Designing a minibinder for the Right origin-binding protein

The site on the Right origin-binding protein of Salmonella enterica poses a mixed chemical problem. Aromatic and aliphatic side chains, spread over helices and loops, lie beside charged ones, and a binder has to cover the first kind without stranding the second away from water.

Target sequence: MINIFIWIDKHIEQKITVADIVKISGYSKRHLHNIFVQHSGKAVAEYIRLKKLQRASFFLKLTNLSVIEISERFNFDSPQTFSQVFKKYYAMTPMDYRKSTQWGKNIFFKDPSKKITSFMIL

Starting binder, 64 residues: DQQQQFRIEQFKAFLLQEVDMDEEDVEGFAEEMMAIIRKAEADRRARRRSGGKKKKKKKKKKKD

Folding the sequences together gives this model.
């Protein structure tokens, strides 16, 4: 069995479709849905979007890329969509987060994957 | 660069404390992330050099 969650993390800056995951895993769409709901409580697309937000939060702290550039890098439909979704999960705008000394708000607090070398939150 | 090193150390502390990542994995993960970030910044600079210069000069004069 391929580790789907590691694959997503390594490809997170690319557009990822459910079909891509079907191809690399060999699982049906229905089985993938069940796997993701059981592991994260999220549908596949929601899980991917939340992982993109997490990586974007690291970019906000560790780079000087603009909010627009970060939004585009992680394939959000617009900077406005990125900012709205970011604020929903991080309780502040991307720019406020960049300025703050606060690091992270765990989005996936109960990731069943044990020792993680990726961004997956436990 | 001292500022960047400080942010990298804050990132490692976050990985250890909030993510509960094993200490032996923190350095490798941070190194991988910094490589991704350096590449992202290099790609941005390459795009600015090749693609965006001519547009800026026409718009600057309307600032006042």
């Amino acid at each position: 069995m391929i580790n789907i969650f590691i694959w997503i993390d390594k490809h997170i800056e690319q557009k990822i479709t459910v079909a891509d995951i079907v191809k690399i895993s060999g699982y049906s769409k229905r089985h993938l849905h069940n796997i993701f709901v059981q592991h994260s409580g999220k549908a596949v697309a929601e899980y991917i979007r939340l992982k993109k937000l997490q990586r974007a939060s690291f970019f906000l702290k560790l780079t000087n890329l603009s909010v627009i550039e970060i939004s585009e890098r992680f394939n959000f439909d617009s900077p406005q969509t990125f900012s709205q979704v970011f604020k929903k999960y991080y309780a502040m705008t991307p720019m406020d987060y960049r300025k703050s000394t606060q690091w992270g708000k765990n989005i996936f607090f109960k990731d069943p994957s044990k020792k993680i070398t990726s961004f997956m939150i436990l | 660069d001292q500022q960047q090193q400080f942010r990298i150390e804050q990132f490692k502390a976050f990985l250890l404390q909030e993510v509960d990542m094993d200490e032996e994995d923190v350095e490798g993960f941070a190194e991988e992330m910094m490589a991704i970030i350096r590449k992202a910044e290099a790609d941005r600079r390459a795009r600015r050099r090749s693609g965006g210069k001519k547009k800026k000069k026409k718009k600057k004069k309307k600032k006042d």

Nothing here is measured in a laboratory: the structures are predicted, and each effect is judged from a model's rating of the interface.

The binder approaches with two helices. From the first, Q10, F11 and F14 gather around target W103, and both phenylalanines also reach target F58. From the second, M33, I36, I37 and A40 cover target F58, F59 and L62, while R44 pairs with target E69. Each mutant is made from the running best, initially this design, and all swaps are in the binder.

I36→H + E41→D is predicted to weaken binding. Histidine gives up the isoleucine's contact with target F59, the shorter aspartate loses target T63 and a hydrogen bond to the backbone of target N64, and the binder shifts. Either loss could be responsible.

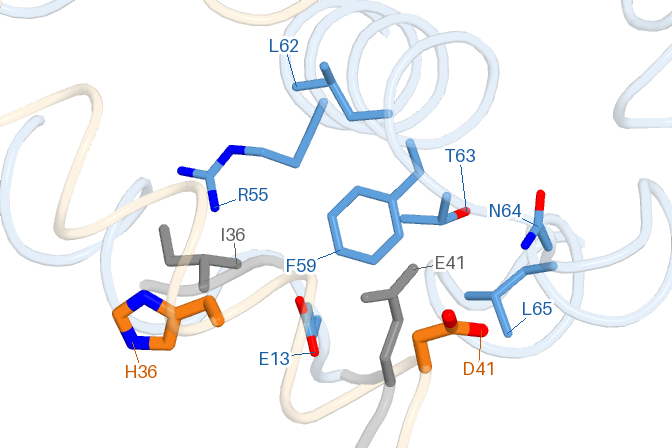
I36→H and E41→D near target F59, T63 and N64, with old side chains gray, new ones orange and target residues blue. In every panel, a dashed line is a polar contact in that particular model; only those that persist from model to model count as bonds in the text.

Q10→V + A40→Y is predicted to be deleterious. The model cannot place this mutant reliably, so its contacts are unknown. The original alanine sits against target F59 and R73, where tyrosine may not fit, though removing the glutamine from target W103 may also matter.

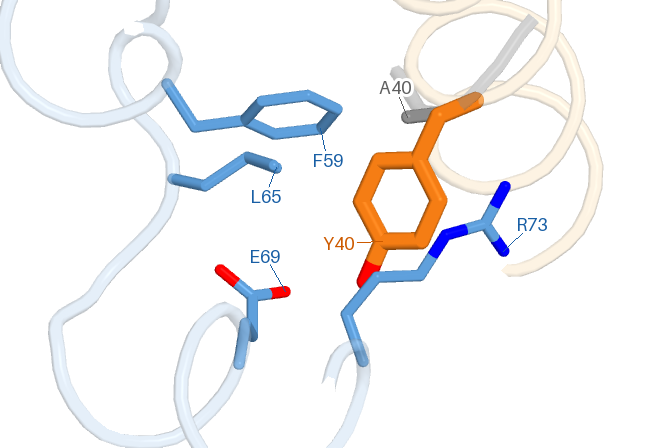
A40→Y beside target F59, L65, E69 and R73.

F14→M + A40→N is far less likely to bind, by the model, and again no dependable arrangement emerges. Plausibly the binder misses the ring that lies against target F58, W103 and G104, or the larger, polar asparagine fits poorly beside target F59.

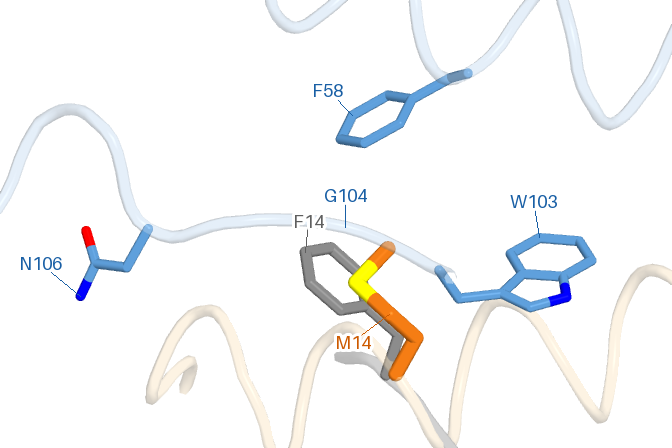
F14→M with target F58, W103 and G104.

E18→D + R44→S is predicted to be beneficial. Binder position 18 only grazes the target in either form. At 44, a salt bridge to target E69 and contact with target L65 give way to a serine hydrogen bond to that same glutamate. A short donor may fit this edge more easily, although neither swap is tested alone. Both enter the running best.

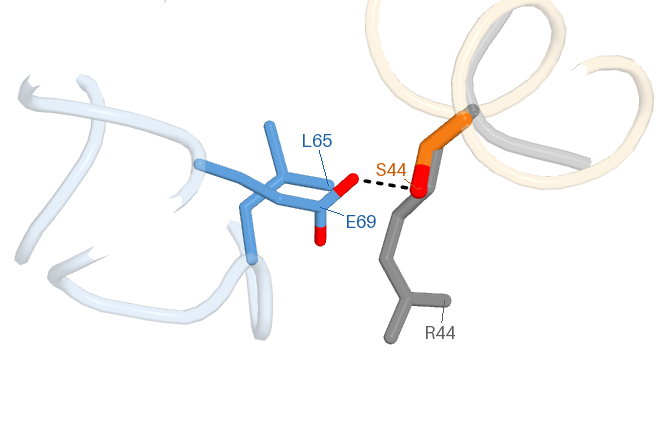
R44→S beside target L65 and E69.

V19→I + D43→E is expected to give a stronger binder. Each side chain gains one carbon and, apparently, useful reach. Isoleucine meets target I116 and I121, where valine has no lasting contact, and glutamate turns a glancing approach to target R73 into a salt bridge. Binder D20 also pairs with target K115, and binder M34 meets target L62. This mutant becomes the running best.

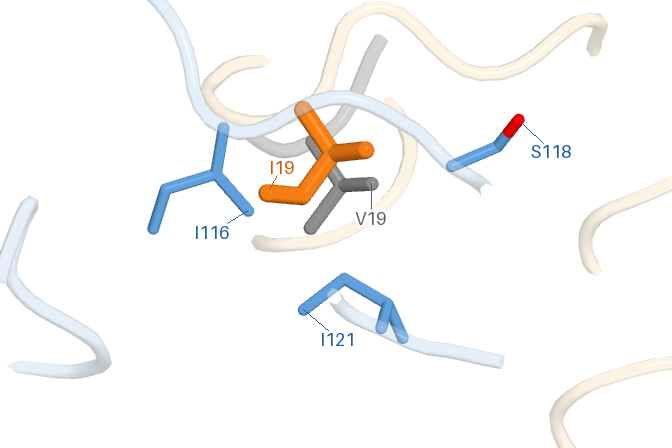
V19→I near target I116, S118 and I121.

R7→W + S44→R is predicted to be very damaging. Tryptophan settles on target L62, which the original arginine only brushes. The restored R44 touches target L65 but does not replace the serine's bond to target E69. Binder I19 also loses both its isoleucine partners, so the cost may be spread across the interface.

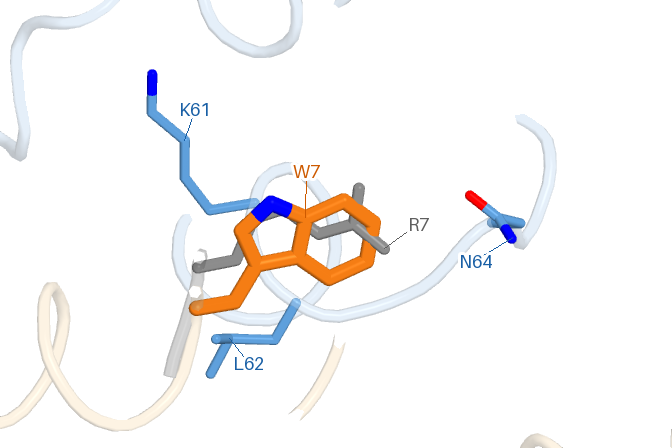
R7→W beside target K61, L62 and N64.

With F14→L + I19→V, binding is predicted to weaken sharply. Leucine keeps target W103 but lets go of target F58 and G104, while valine loses target I116 and I121. Binder F29 comes away from target I121 and L122 too. Both swaps preserve hydrophobic character, suggesting that size and shape matter as well.

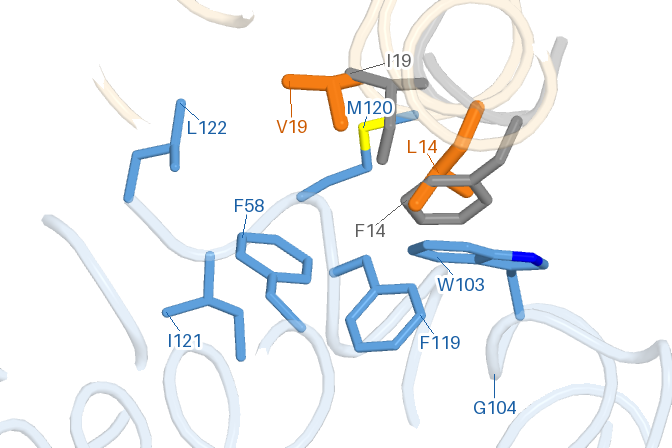
F14→L and I19→V among target F58, W103, F119 and I121.

I19→R + D20→S + E41→N is expected to be a much weaker binder. Arginine finds no stable partner in place of target I116 and I121, a nonpolar pair ill suited to a charge, and serine drops the salt bridge to target K115. Asparagine still touches target T63, but the binder as a whole moves.

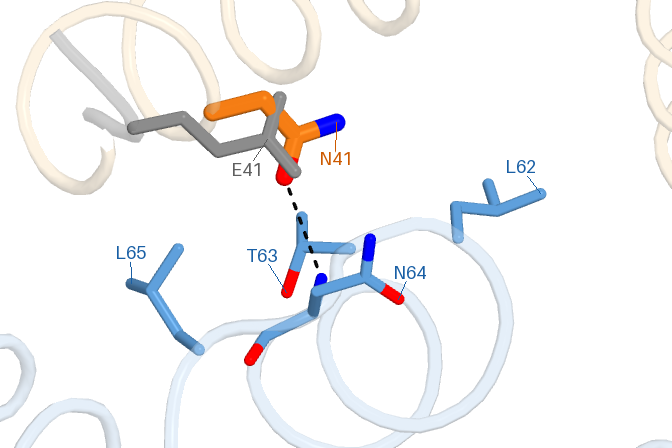
E41→N with target T63, N64 and L65.

M33→S + S44→Q is less likely to bind, by the model. Glutamine preserves the hydrogen bond to target E69. Serine at 33 touches target L122 but abandons the methionine's place against target R55 and F58, and binder I36 leaves target F59. Lost cover over the aromatic pair seems the likelier cause.

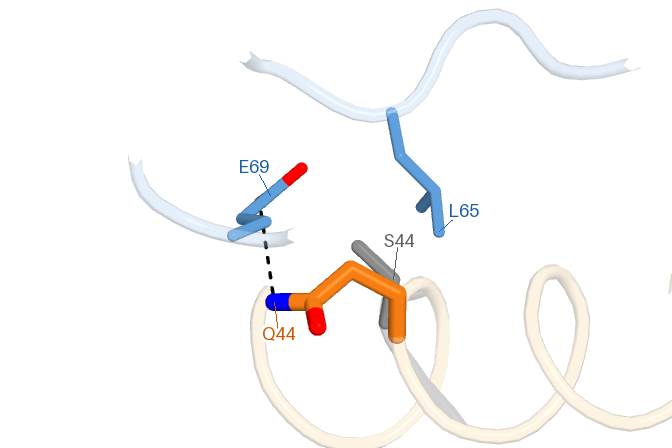
S44→Q next to target L65 and E69.

F11→A + I37→W is predicted to be strongly deleterious, and the model offers no trustworthy placement. One swap strips a ring from target F58, L62 and W103, while the other introduces a bulky one where isoleucine fits against target F59, L62 and T63. A cavity, crowding or both could follow.

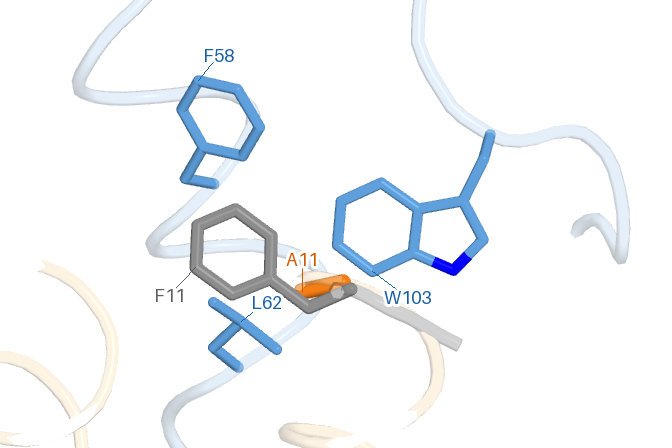
F11→A facing target F58, L62 and W103.

Q10→K + E43→G is predicted to weaken binding greatly. Lysine still lies against target W103, but glycine forfeits the salt bridge to target R73 and may loosen the second helix. Binder I19 and F29 also lose target I121.

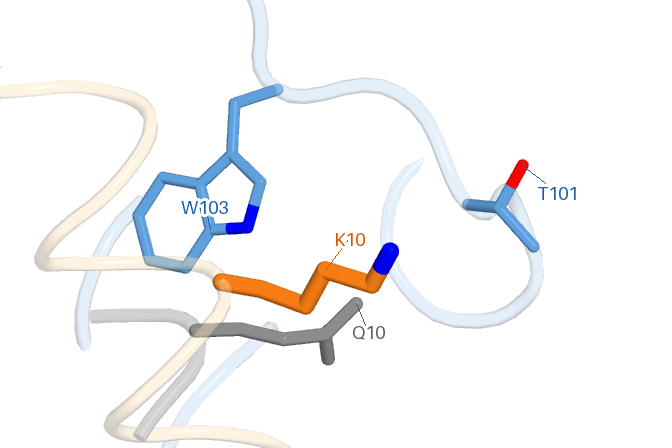
Q10→K near target T101 and W103.

The model makes R7→N + F29→I + I37→Q much less likely to bind. Asparagine has no persistent contact, and isoleucine only skims the target's tail, where phenylalanine rests on target I121 and L122. Glutamine gains a hydrogen bond to the backbone of target L62 but leaves target F59. The binder shifts and its M33 loses target R55 and F58, so the new bond appears poor compensation for the lost packing.

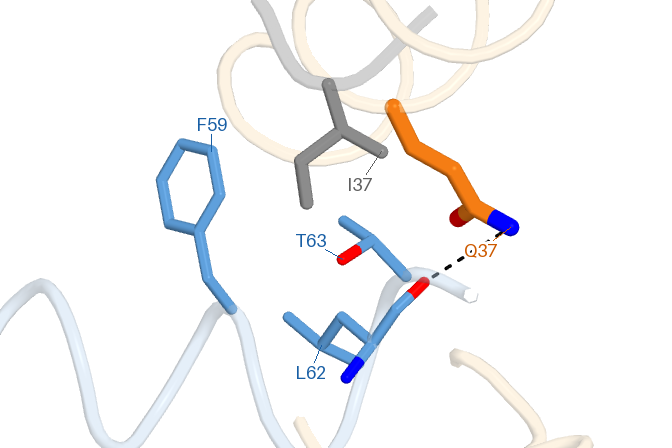
I37→Q with target F59, L62 and T63.

A40→T + E41→G is predicted to be highly damaging. Threonine stays against target F59 and R73, but the backbone hydrogen bond from position 40 to that arginine disappears, and glycine loses target T63. Both newcomers are also poorer helix formers, which may add to the penalty.

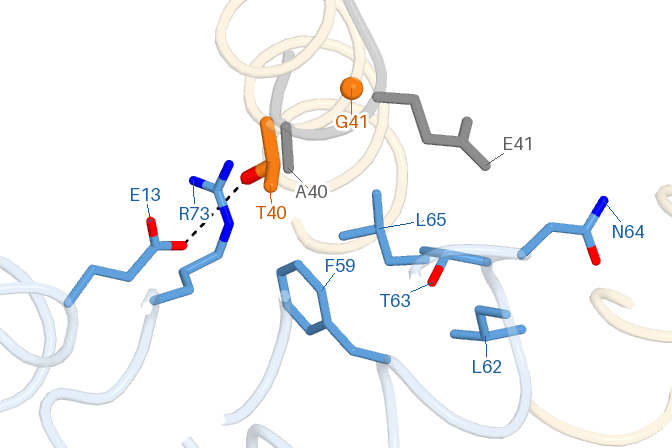
A40→T and E41→G beside target F59, T63 and R73.

A far weaker binder is expected from I8→H + F14→E. Position 8 has little contact before or after. Glutamate retains target W103 but loses target F58 and G104, and the binder changes position. Putting a carboxylate among aromatic rings is probably costly.

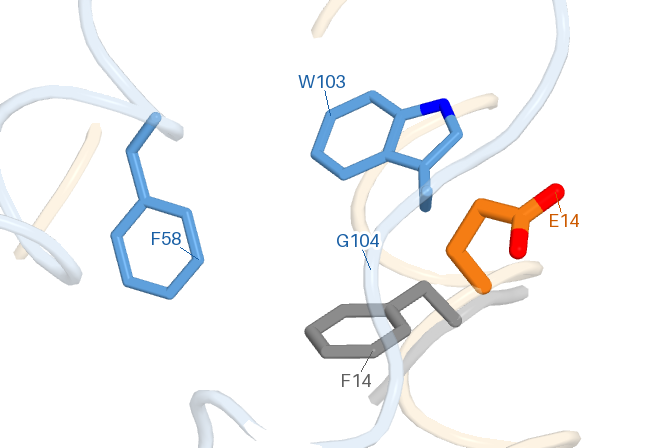
F14→E with target F58, W103 and G104.

R7→W + S44→N is predicted to be severely deleterious. Tryptophan now lies against target K61, T101 and W103, while asparagine touches target L65 without bonding to target E69. The binder moves, and its I19 and F29 lose target I121. Both W7 mutants also replace S44, so the two effects cannot be separated.

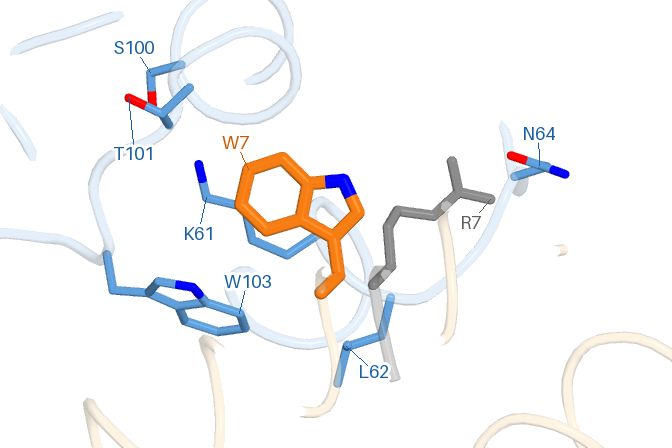
R7→W among target K61, T101 and W103.

Q10→E + F11→L + E32→R is predicted to be advantageous. Glutamate adds a hydrogen bond to target W103, whose indole NH is a natural partner for a carboxylate. Leucine keeps target F58 and W103 while releasing target L62, and arginine reaches target L122 from a previously unengaged position. Binder F29 gains target F58, although the salt bridge from binder D20 goes. No swap can take sole credit, and all three join the running best.

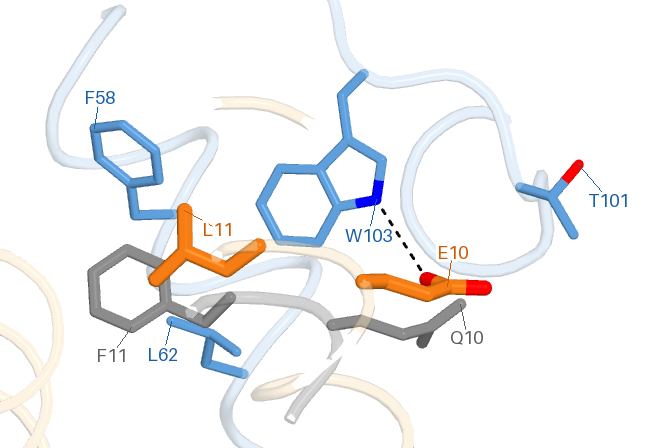
Q10→E and F11→L near target F58, L62 and W103.

M33→Q + I37→A + R48→K is predicted to weaken binding. Glutamine retains target F58 but loses target R55 and L122, and alanine scarcely reaches target F59, L62 and T63. Lysine merely brushes target E69. Thinner nonpolar packing along the second helix is the probable cost.

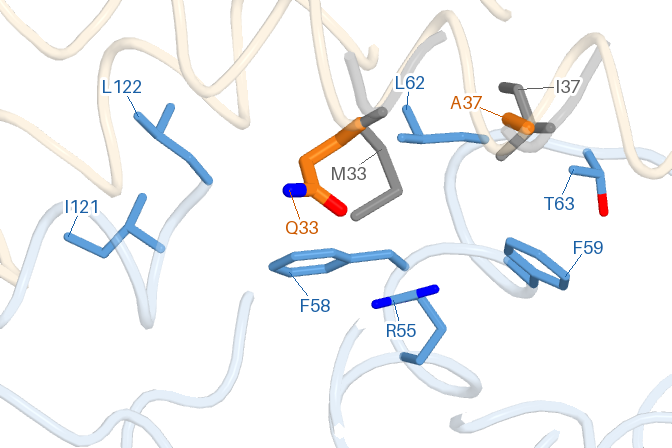
M33→Q and I37→A with target R55, F58, F59 and L62.

L16→V + M33→Q + E41→D is far less likely to bind, by the model. Position 16 stays off the interface, glutamine repeats its losses, and aspartate hardly reaches target T63. A new salt bridge between binder R48 and target E69 does not rescue the mutant. The contacts do not fully explain the size of the drop.

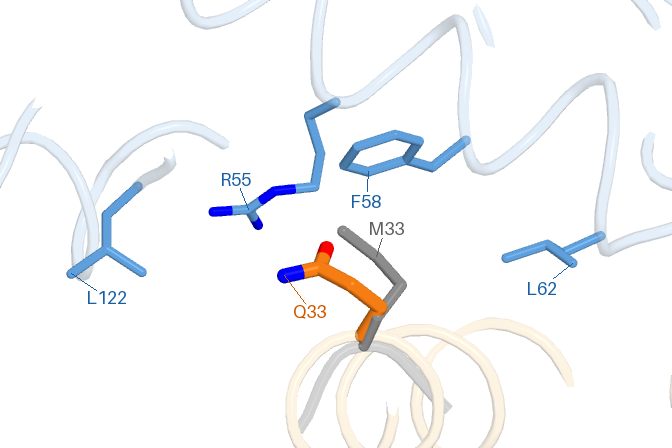
M33→Q beside target R55, F58 and L122.

M33→Q + A46→L is predicted to be deleterious. Neither residue at 46 engages the target, making this the closest approach to a test of position 33 alone. Glutamine again keeps only target F58, and binder F29 loses target L122. Methionine's flexible, nonpolar chain seems to suit this spot better than an amide of similar length.

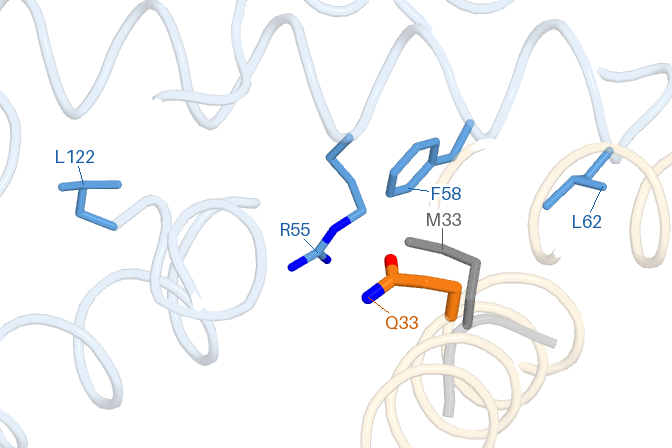
M33→Q with target R55, F58, L62 and L122.

The overall best design carries Q10→E + F11→L + E18→D + V19→I + E32→R + D43→E + R44→S. Its interface is confidently modelled, and it is expected to be a much stronger binder than the starting design.

Final sequence: DQQQQFRIEELKAFLLQDIDMDEEDVEGFAERMMAIIRKAEAESRARRRSGGKKKKKKKKKKKD

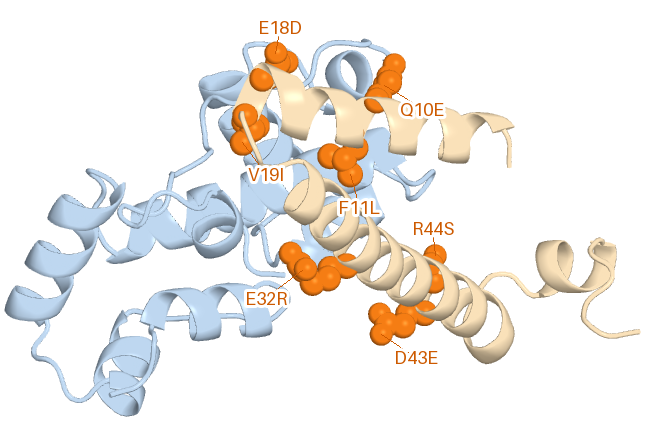
The final complex, with the target pale blue, the binder pale orange and side chains that differ from the start as orange spheres.

For this target, the predictions favor continuous nonpolar cover, with the caution that every swap is judged in company. On the binder, that means an aromatic F14 against target W103, leucine or phenylalanine at 11 between target F58 and W103, and isoleucine at 19 reaching target F108 and I116. Binder F29 and M33 span target F58 and L122, while I36, I37 and a small A40 cover target F59.

Around this core, the model prefers polar side chains of the appropriate length: glutamate at 10 for target W103, at 41 for target T63 and at 43 for target R73, with serine at 44 for target E69. Arginine at 32 adds contact with target L122. The predictions disfavor mutants that put polar groups or much smaller residues in the core, enlarge positions 40 or 44, place tryptophan at 7, or introduce glycine into the second helix.